Designing a minibinder against the RelE toxin

How does a small protein hold on to a surface where charged side chains crowd around nonpolar ones? Covering nonpolar surface is usually favorable, but taking water away from a charge is costly unless a partner replaces it. Our site poses this problem on the addiction module toxin RelE from Hymenobacter.

Target sequence: MSKPIIAVLTPEAKEFLKALEKETRYEFGASIRKLQNSEAVHNFKKLANTDGIYEFSVIAPNHTYRLFAFWDTRGAADTLIVCTHGLDKKTQKTPSQEIKKAEQMKKKHFGK

Starting minibinder, 87 residues: DVEEEKRKAVSLGAVEHEGIKYDVFIHVEDPEKLKKIIIIEEVEGLKNRKPLGKATMLNISFGTKLAEKVEKIIDKAVDKFFDSISQ

Modelled complex:
Amino acid sequence: MSKPIIAVLTPEAKEFLKALEKETRYEFGASIRKLQNSEAVHNFKKLANTDGIYEFSVIAPNHTYRLFAFWDTRGAADTLIVCTHGLDKKTQKTPSQEIKKAEQMKKKHFGK
Amino acid sequence: DVEEEKRKAVSLGAVEHEGIKYDVFIHVEDPEKLKKIIIIEEVEGLKNRKPLGKATMLNISFGTKLAEKVEKIIDKAVDKFFDSISQ
């Protein structure tokens, strides 16, 4: 039997989600629920060349919204810690500063 | 299969509008459409009111009073979900 999957939002990720337009907020909510149900999530991926950082993304007309996350698999569940966010205006570039912040948040979570 | 699709949808609550009860569902398993909102109208079981159907997928017009009530239920349910998984 596979371990249950749970998602957890840091205060920063929660604040970001609450500030989004409703359609974008609904899409993130649906994607996170699918992940918890152990279903494939088309807009969720591991980021190459990072320290185990994952990303949810939602493409809107003028922006790409991103949630950055990492796994904590030490407990009874596989916990996805959704820790910070990114926003790309018109360029669709992945924000490297936000990825570095996510890596720092991961390090702090594991006690370093 | 309508019953299978209902099992995949997440129930968000009910709304009453002009004497008709509606069950509100959101389909969280449709990633290719990203902005799809599924609304399932319910025929009142205890009152023999005009039947609206069993389970249907509807796009609602923004700006109607029913659409506003449904959006409020969806907004509240999504916010509650985020609160329930927050640190």

Every structure and binding effect described here is computed rather than measured.

At the start, the binder's second helix lies along the target. Its Ile74, Asp75 and Val78 meet target Tyr26, while its Phe81, Phe82 and Ile85 cover a patch that includes target Leu9, Leu17 and Ile32. Each trial mutates the baseline, meaning the best design so far.

1. What is the effect of L12M with V78M on binding? Prediction: positive, and both enter the baseline. In the second helix, Val78 touches target Arg25 and Tyr26, whereas the longer methionine reaches Tyr26, Gly29 and Ala30. On the binder's first strand, position 12 still only grazes target Arg33, but Val10 gains contact with target Ala30, and Ser11 a backbone hydrogen bond to target Arg33. Broader coverage of this target helix may explain the gain, though neither mutation is isolated.

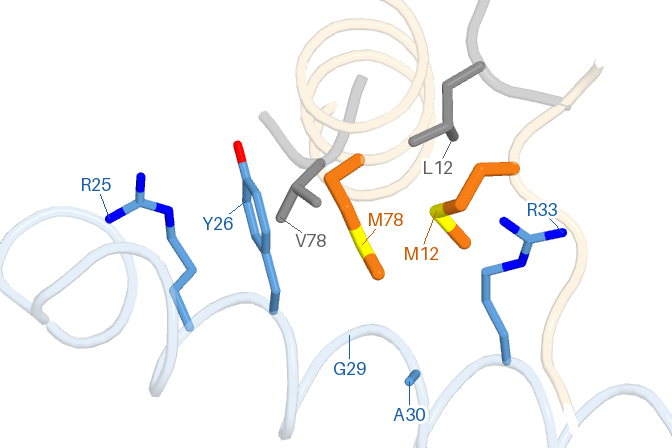
V78M and L12M near target Tyr26, Gly29, Ala30 and Arg33, with old side chains gray, new ones orange and target residues blue. Dashes in these pictures mark polar contacts in a single prediction; some don't hold up in repeat predictions, and the text doesn't count them.

2. What is your call on D75K with I85V: keep, cut or indifferent? Prediction: cut, as binding worsens. In the baseline, binder Asp75 forms a salt bridge with target Lys22 and a hydrogen bond to target Tyr26. Lysine loses both and only brushes the tyrosine. Further along the helix, Val85 preserves isoleucine's contacts with target Ala7 and Leu9, so the charge reversal seems the likelier cause.

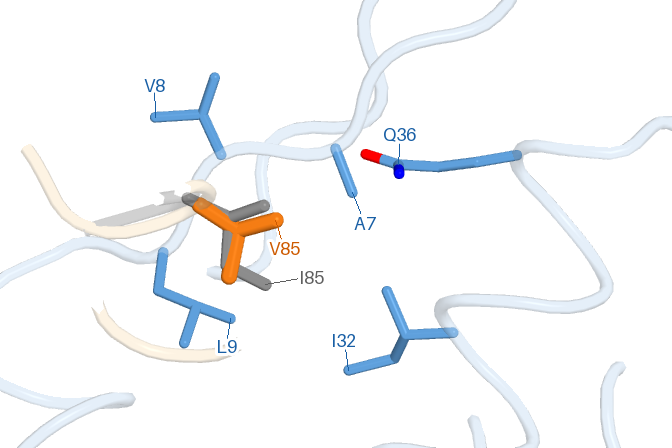
I85V beside target Ala7, Val8 and Leu9.

3. How does a variant with V28M, P31L, F82Q and D83Y compare with the baseline in affinity? Prediction: it falls far short. In the baseline, Val28 meets target Ala30, Pro31 meets target His42, and Asp83 skims target Lys14, while Phe82 rests against target Leu17, Arg25 and Gly29. The variant cannot be placed reliably, so we have no new contacts to inspect. Trading a nonpolar ring for an amide is one plausible cause.

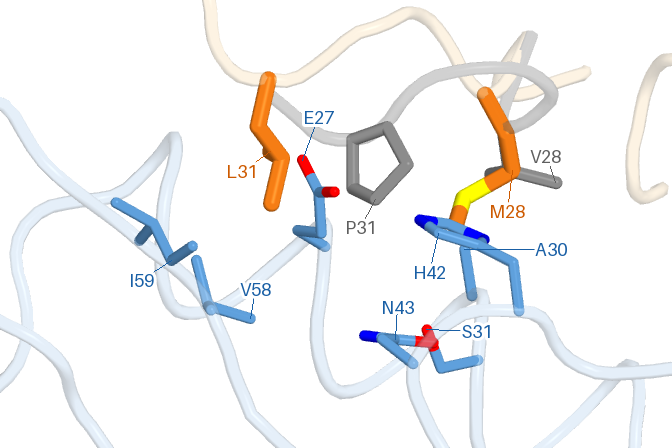
V28M and P31L with target Glu27, Ala30 and His42.

4. Could V28Y boost affinity for the target? Prediction: no, it likely reduces binding. On the second strand, valine's contact with target Ala30 gives way to tyrosine's contacts with target Glu27 and His42, plus a backbone hydrogen bond to target Lys34. Binder Met78 also loses target Ala30. Perhaps the bulky ring disturbs the fit nearby, but the contacts alone do not settle it.

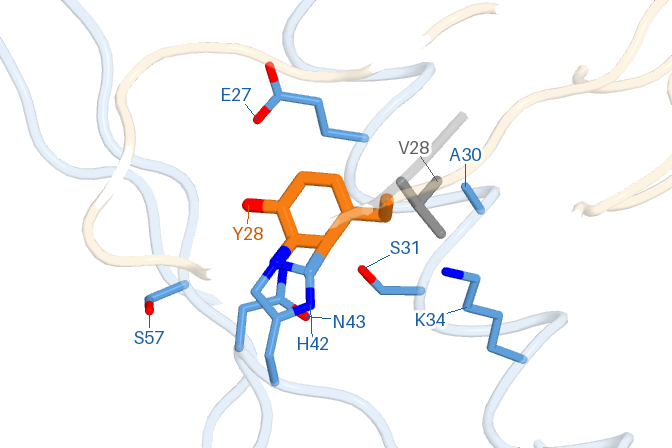
V28Y among target Glu27, Ala30, Lys34 and His42.

5. Is the variant with S11D, L34N, M78L and S86L the better binder? Prediction: no, it is worse. Binder position 34 leaves target Glu23 and Glu27, and Leu78 retains only target Tyr26, while binder positions 11 and 86 keep their partners. The whole binder shifts, separating its Pro31 from target His42 and costing its Ile85 both the contact with target Ala7 and the backbone hydrogen bond to target Leu9. These distant losses may matter as much as the local ones.

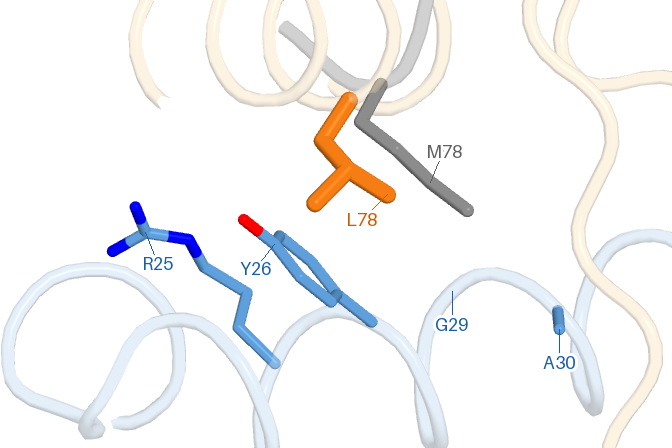
M78L facing target Arg25, Tyr26, Gly29 and Ala30.

6. What effect do D75N and I85V have on binding? Prediction: strongly negative. No dependable complex emerges. Asparagine resembles aspartate in shape but cannot form the salt bridge to target Lys22, and valine offers less surface to target Ala7 and Leu9. Since I85V also appears in trial 2, we cannot clear it of blame.

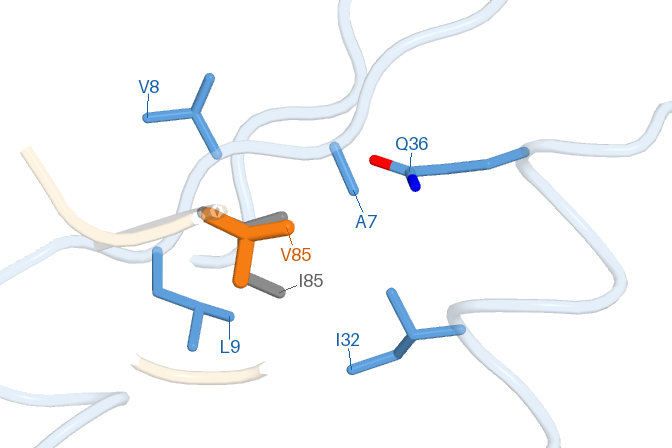
I85V with target Ala7, Leu9, Ile32 and Gln36.

7. Should we keep F82M, cut it or stay indifferent? Prediction: cut, as binding worsens sharply. Binder Phe82 lies against target Leu17, Arg25 and Gly29, and with methionine there the binder's placement becomes uncertain. Glycine has no side chain, so it leaves room on a helix for a broad, flat ring. This single mutation suggests that being nonpolar is not enough, and that shape matters too.

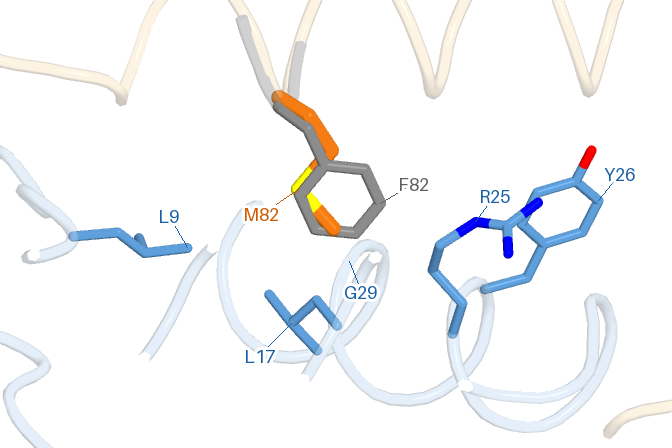
F82M near target Leu17, Arg25 and Gly29.

8. How does M12Q with F82T measure up to the baseline in affinity? Prediction: it falls well below. No trustworthy bound arrangement is found. Binder Met12 has only a glancing contact with target Arg33 to lose, whereas small, polar threonine can hardly fill the space of binder Phe82. Given trial 7, the missing ring is the stronger suspect.

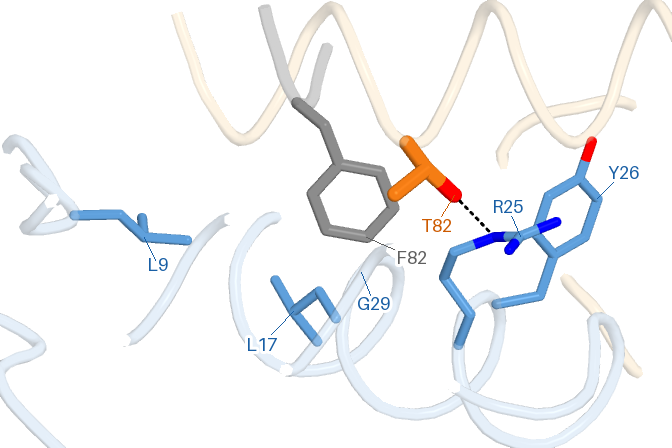
F82T near target Leu9, Leu17, Arg25 and Gly29.

9. Could I26R, E29Q, D75V and D83M together strengthen binding? Prediction: no, they likely weaken it. On the binder's second strand, Arg26 replaces faint contacts with salt bridges to target Glu23 and Glu27, and Gln29 gains a backbone hydrogen bond to the latter. In its helix, however, Val75 touches target Tyr26 without aspartate's polar bonds, Met83 finds no steady partner, and Met78 loses target Ala30. Exposed salt bridges compete with water, so the new ones may not repay these losses.

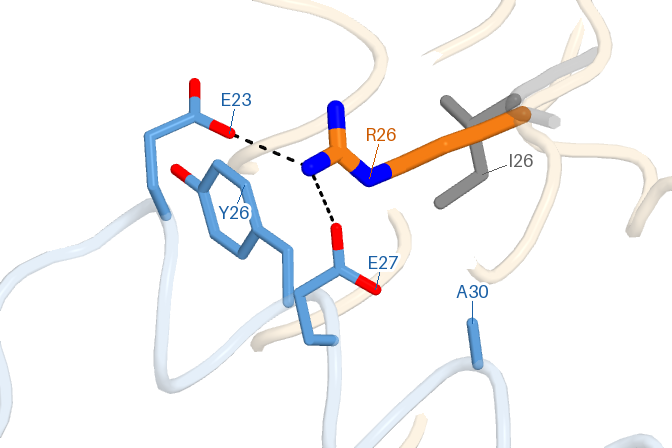
I26R beside target Glu23, Tyr26 and Glu27.

10. What does F81S do to binding? Prediction: the effect is strongly negative. Binder Phe81 spans target Gly29, Ile32, Arg33 and Gln36, and the serine variant has no reliable docking position. Even arginine and glutamine have nonpolar stems for a ring to lean on, and serine is probably too small and polar to cover them.

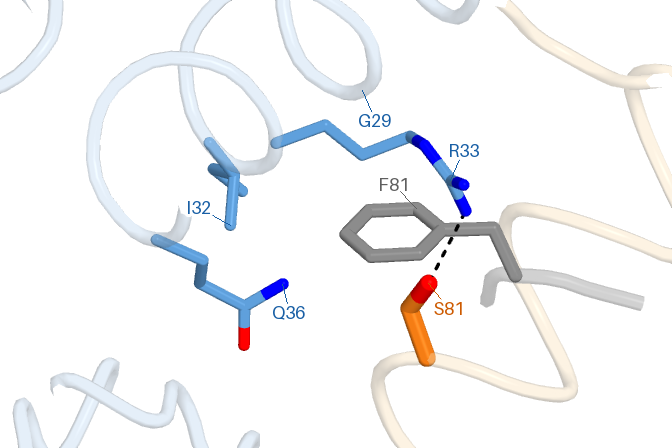
F81S with target Gly29, Ile32, Arg33 and Gln36.

11. Keep, cut or indifferent: where do you stand on P31K with I85D? Prediction: cut, as binding becomes far worse. The bound geometry is left unresolved. Both mutations put charge where nonpolar residues meet the target, at its His42 for the loop proline and at its Ala7 and Leu9 for the isoleucine. Burying aspartate there should be costly, though losing proline's rigidity may also contribute.

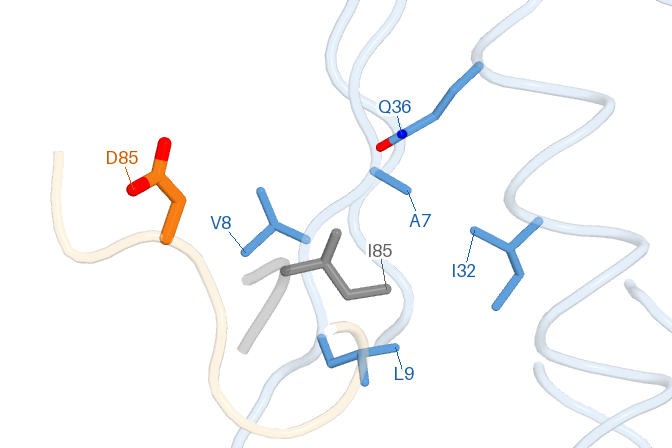
I85D near target Ala7, Val8 and Leu9, with the variant laid onto the earlier design's pose.

12. How does a variant with L34M, K47D, V70F and M78V compare with the baseline in affinity? Prediction: it far outperforms it, and all four mutations carry forward. On the third strand, Met34 keeps target Glu23 and trades target Glu27 for Thr24, Ile59 and Ala60. The restored Val78 touches only target Tyr26, but binder Met12 now settles against target Gly29 and Arg33, and binder Ile26 against target Ala30. The smaller valine may make room for them. Binder Asp47 and Phe70 have no lasting target contact, although indirect effects are possible, and no single mutation can take the credit.

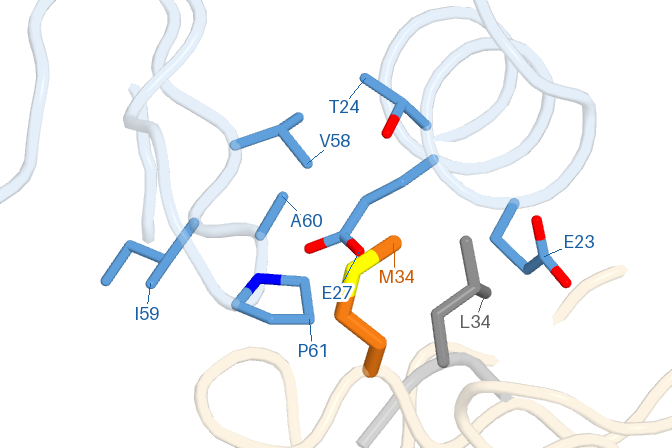
L34M among target Glu23, Thr24, Ile59 and Ala60.

13. Could M34L raise affinity? Prediction: no, binding likely stays level, and the baseline keeps Met34. Leucine gives up methionine's contacts with target Glu23, Thr24, Ile59 and Ala60 at no evident cost. This suggests that the gain in trial 12 depends mostly on the other mutations.

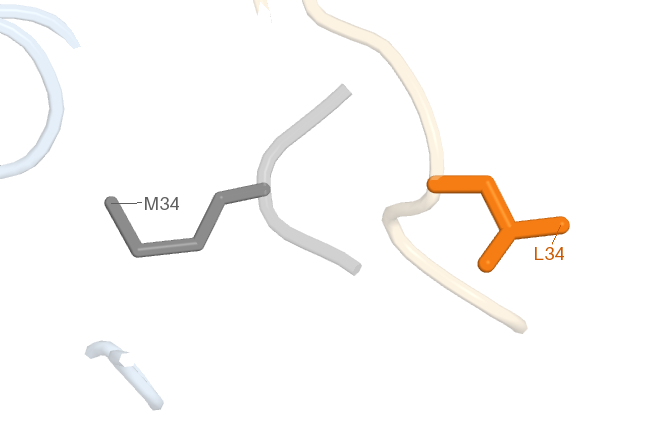
M34L, with the old binder laid onto the new pose and no target residue close enough to draw.

14. Do M12Q, M34Y, T64Y and D75V make a better binder? Prediction: no, a far worse one. Gln12 exchanges methionine's packing against target Gly29 and Arg33 for a backbone hydrogen bond to that arginine. Binder Tyr34 has no stable partner, and binder Tyr64 merely grazes target Glu23. Val75 loses the hydrogen bond to target Tyr26 and the salt bridge, which in this baseline goes to target Arg25. Since position 34's contacts appear dispensable, binder positions 12 and 75 are the likelier causes.

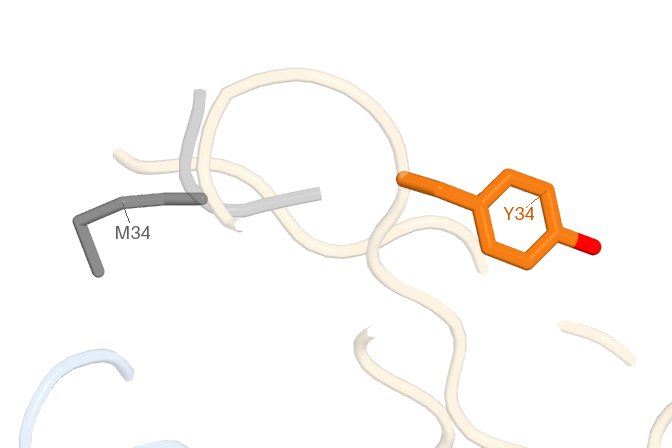
M34Y, with the old binder overlaid on the new pose and no target residue near enough to show.

15. How does F62Y affect binding? Prediction: positively, and it joins the baseline. In a binder loop, Phe62 touches only target Pro61. Tyrosine keeps that contact, adds target Glu21, Glu23 and Ala60, and forms a hydrogen bond to target Thr24. Binder Met34 also reaches target Pro61. The only chemical addition is a hydroxyl, which plausibly anchors the ring in this partly polar patch.

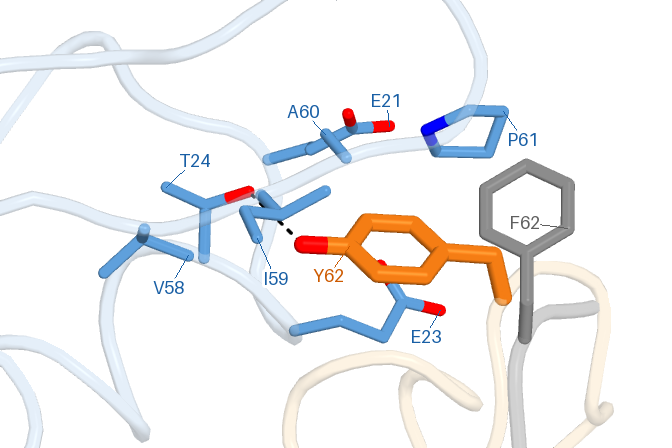
F62Y among target Glu21, Glu23, Thr24, Ala60 and Pro61.

16. What is your call on S11Y, Y62Q, D75L and S86W? Prediction: cut, as binding worsens greatly. Gln62 retains only target Pro61, and Leu75 lies against target Lys22 and Tyr26 without aspartate's salt bridge or hydrogen bond. Tyr11 gains a backbone hydrogen bond to target Arg33, Trp86 adds target Pro11, and salt bridges form elsewhere. The losses at binder positions 62 and 75 probably outweigh these additions.

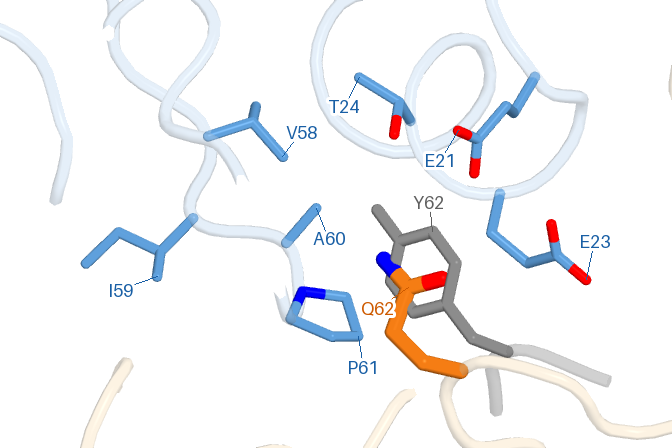
Y62Q beside target Glu21, Glu23, Thr24 and Pro61.

17. How does V78I compare with the baseline in affinity? Prediction: it matches closely, so Val78 stays. Isoleucine keeps target Tyr26 and adds target Arg25, while binder Asp83 gains a salt bridge to target Lys18. The extra carbon seems to be tolerated, but the added contacts bring no clear benefit.

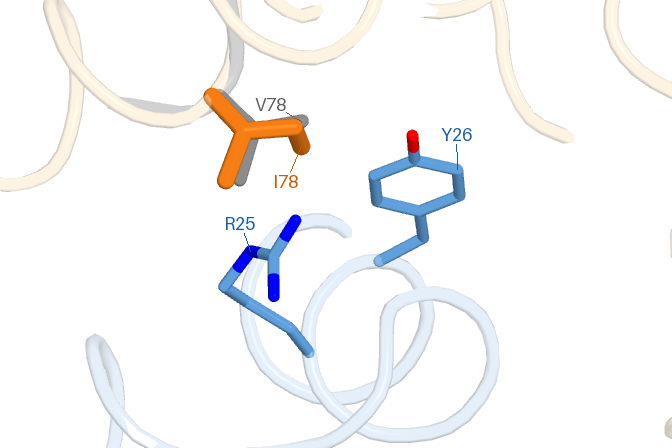
V78I next to target Arg25 and Tyr26.

The best design overall comes from trial 15 and is predicted to bind far better than the start, with a confidently modelled interface. It carries L12M, L34M, K47D, F62Y and V70F, with position 78 back at valine.

Final sequence: DVEEEKRKAVSMGAVEHEGIKYDVFIHVEDPEKMKKIIIIEEVEGLDNRKPLGKATMLNISYGTKLAEKFEKIIDKAVDKFFDSISQ

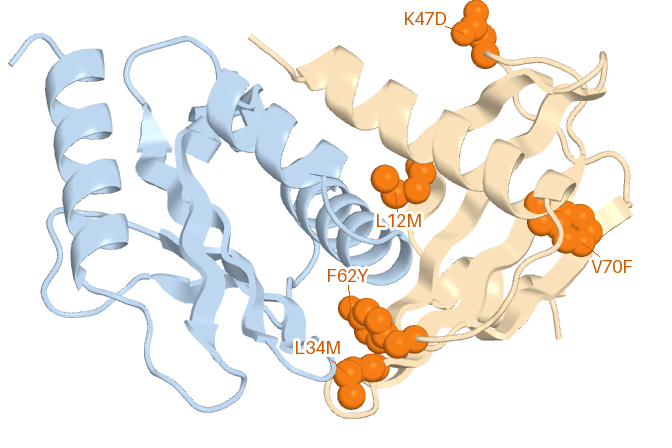
The final complex, with the target pale blue, the binder pale orange and side chains that differ from the start as orange spheres.

So what does this target want from a binder? The predictions favor phenylalanine at binder positions 81 and 82, covering the surface around target Leu17, Gly29 and Ile32, and tyrosine at binder position 62, hydrogen bonded to target Thr24. Single mutations support all three. Combined mutations point less firmly to aspartate at 75 for target Arg25 and Tyr26, methionine at 12 against target Gly29 and Arg33, and isoleucine at 85, where the backbone pairs with target Leu9. Binder position 78 accepts valine or isoleucine, and position 34 methionine or leucine.

The predictions argue against replacing those three rings, putting tyrosine at binder position 28 and, more tentatively, removing the charge at 75 or adding one at 85. They favor preserving this core over collecting extra contacts around it.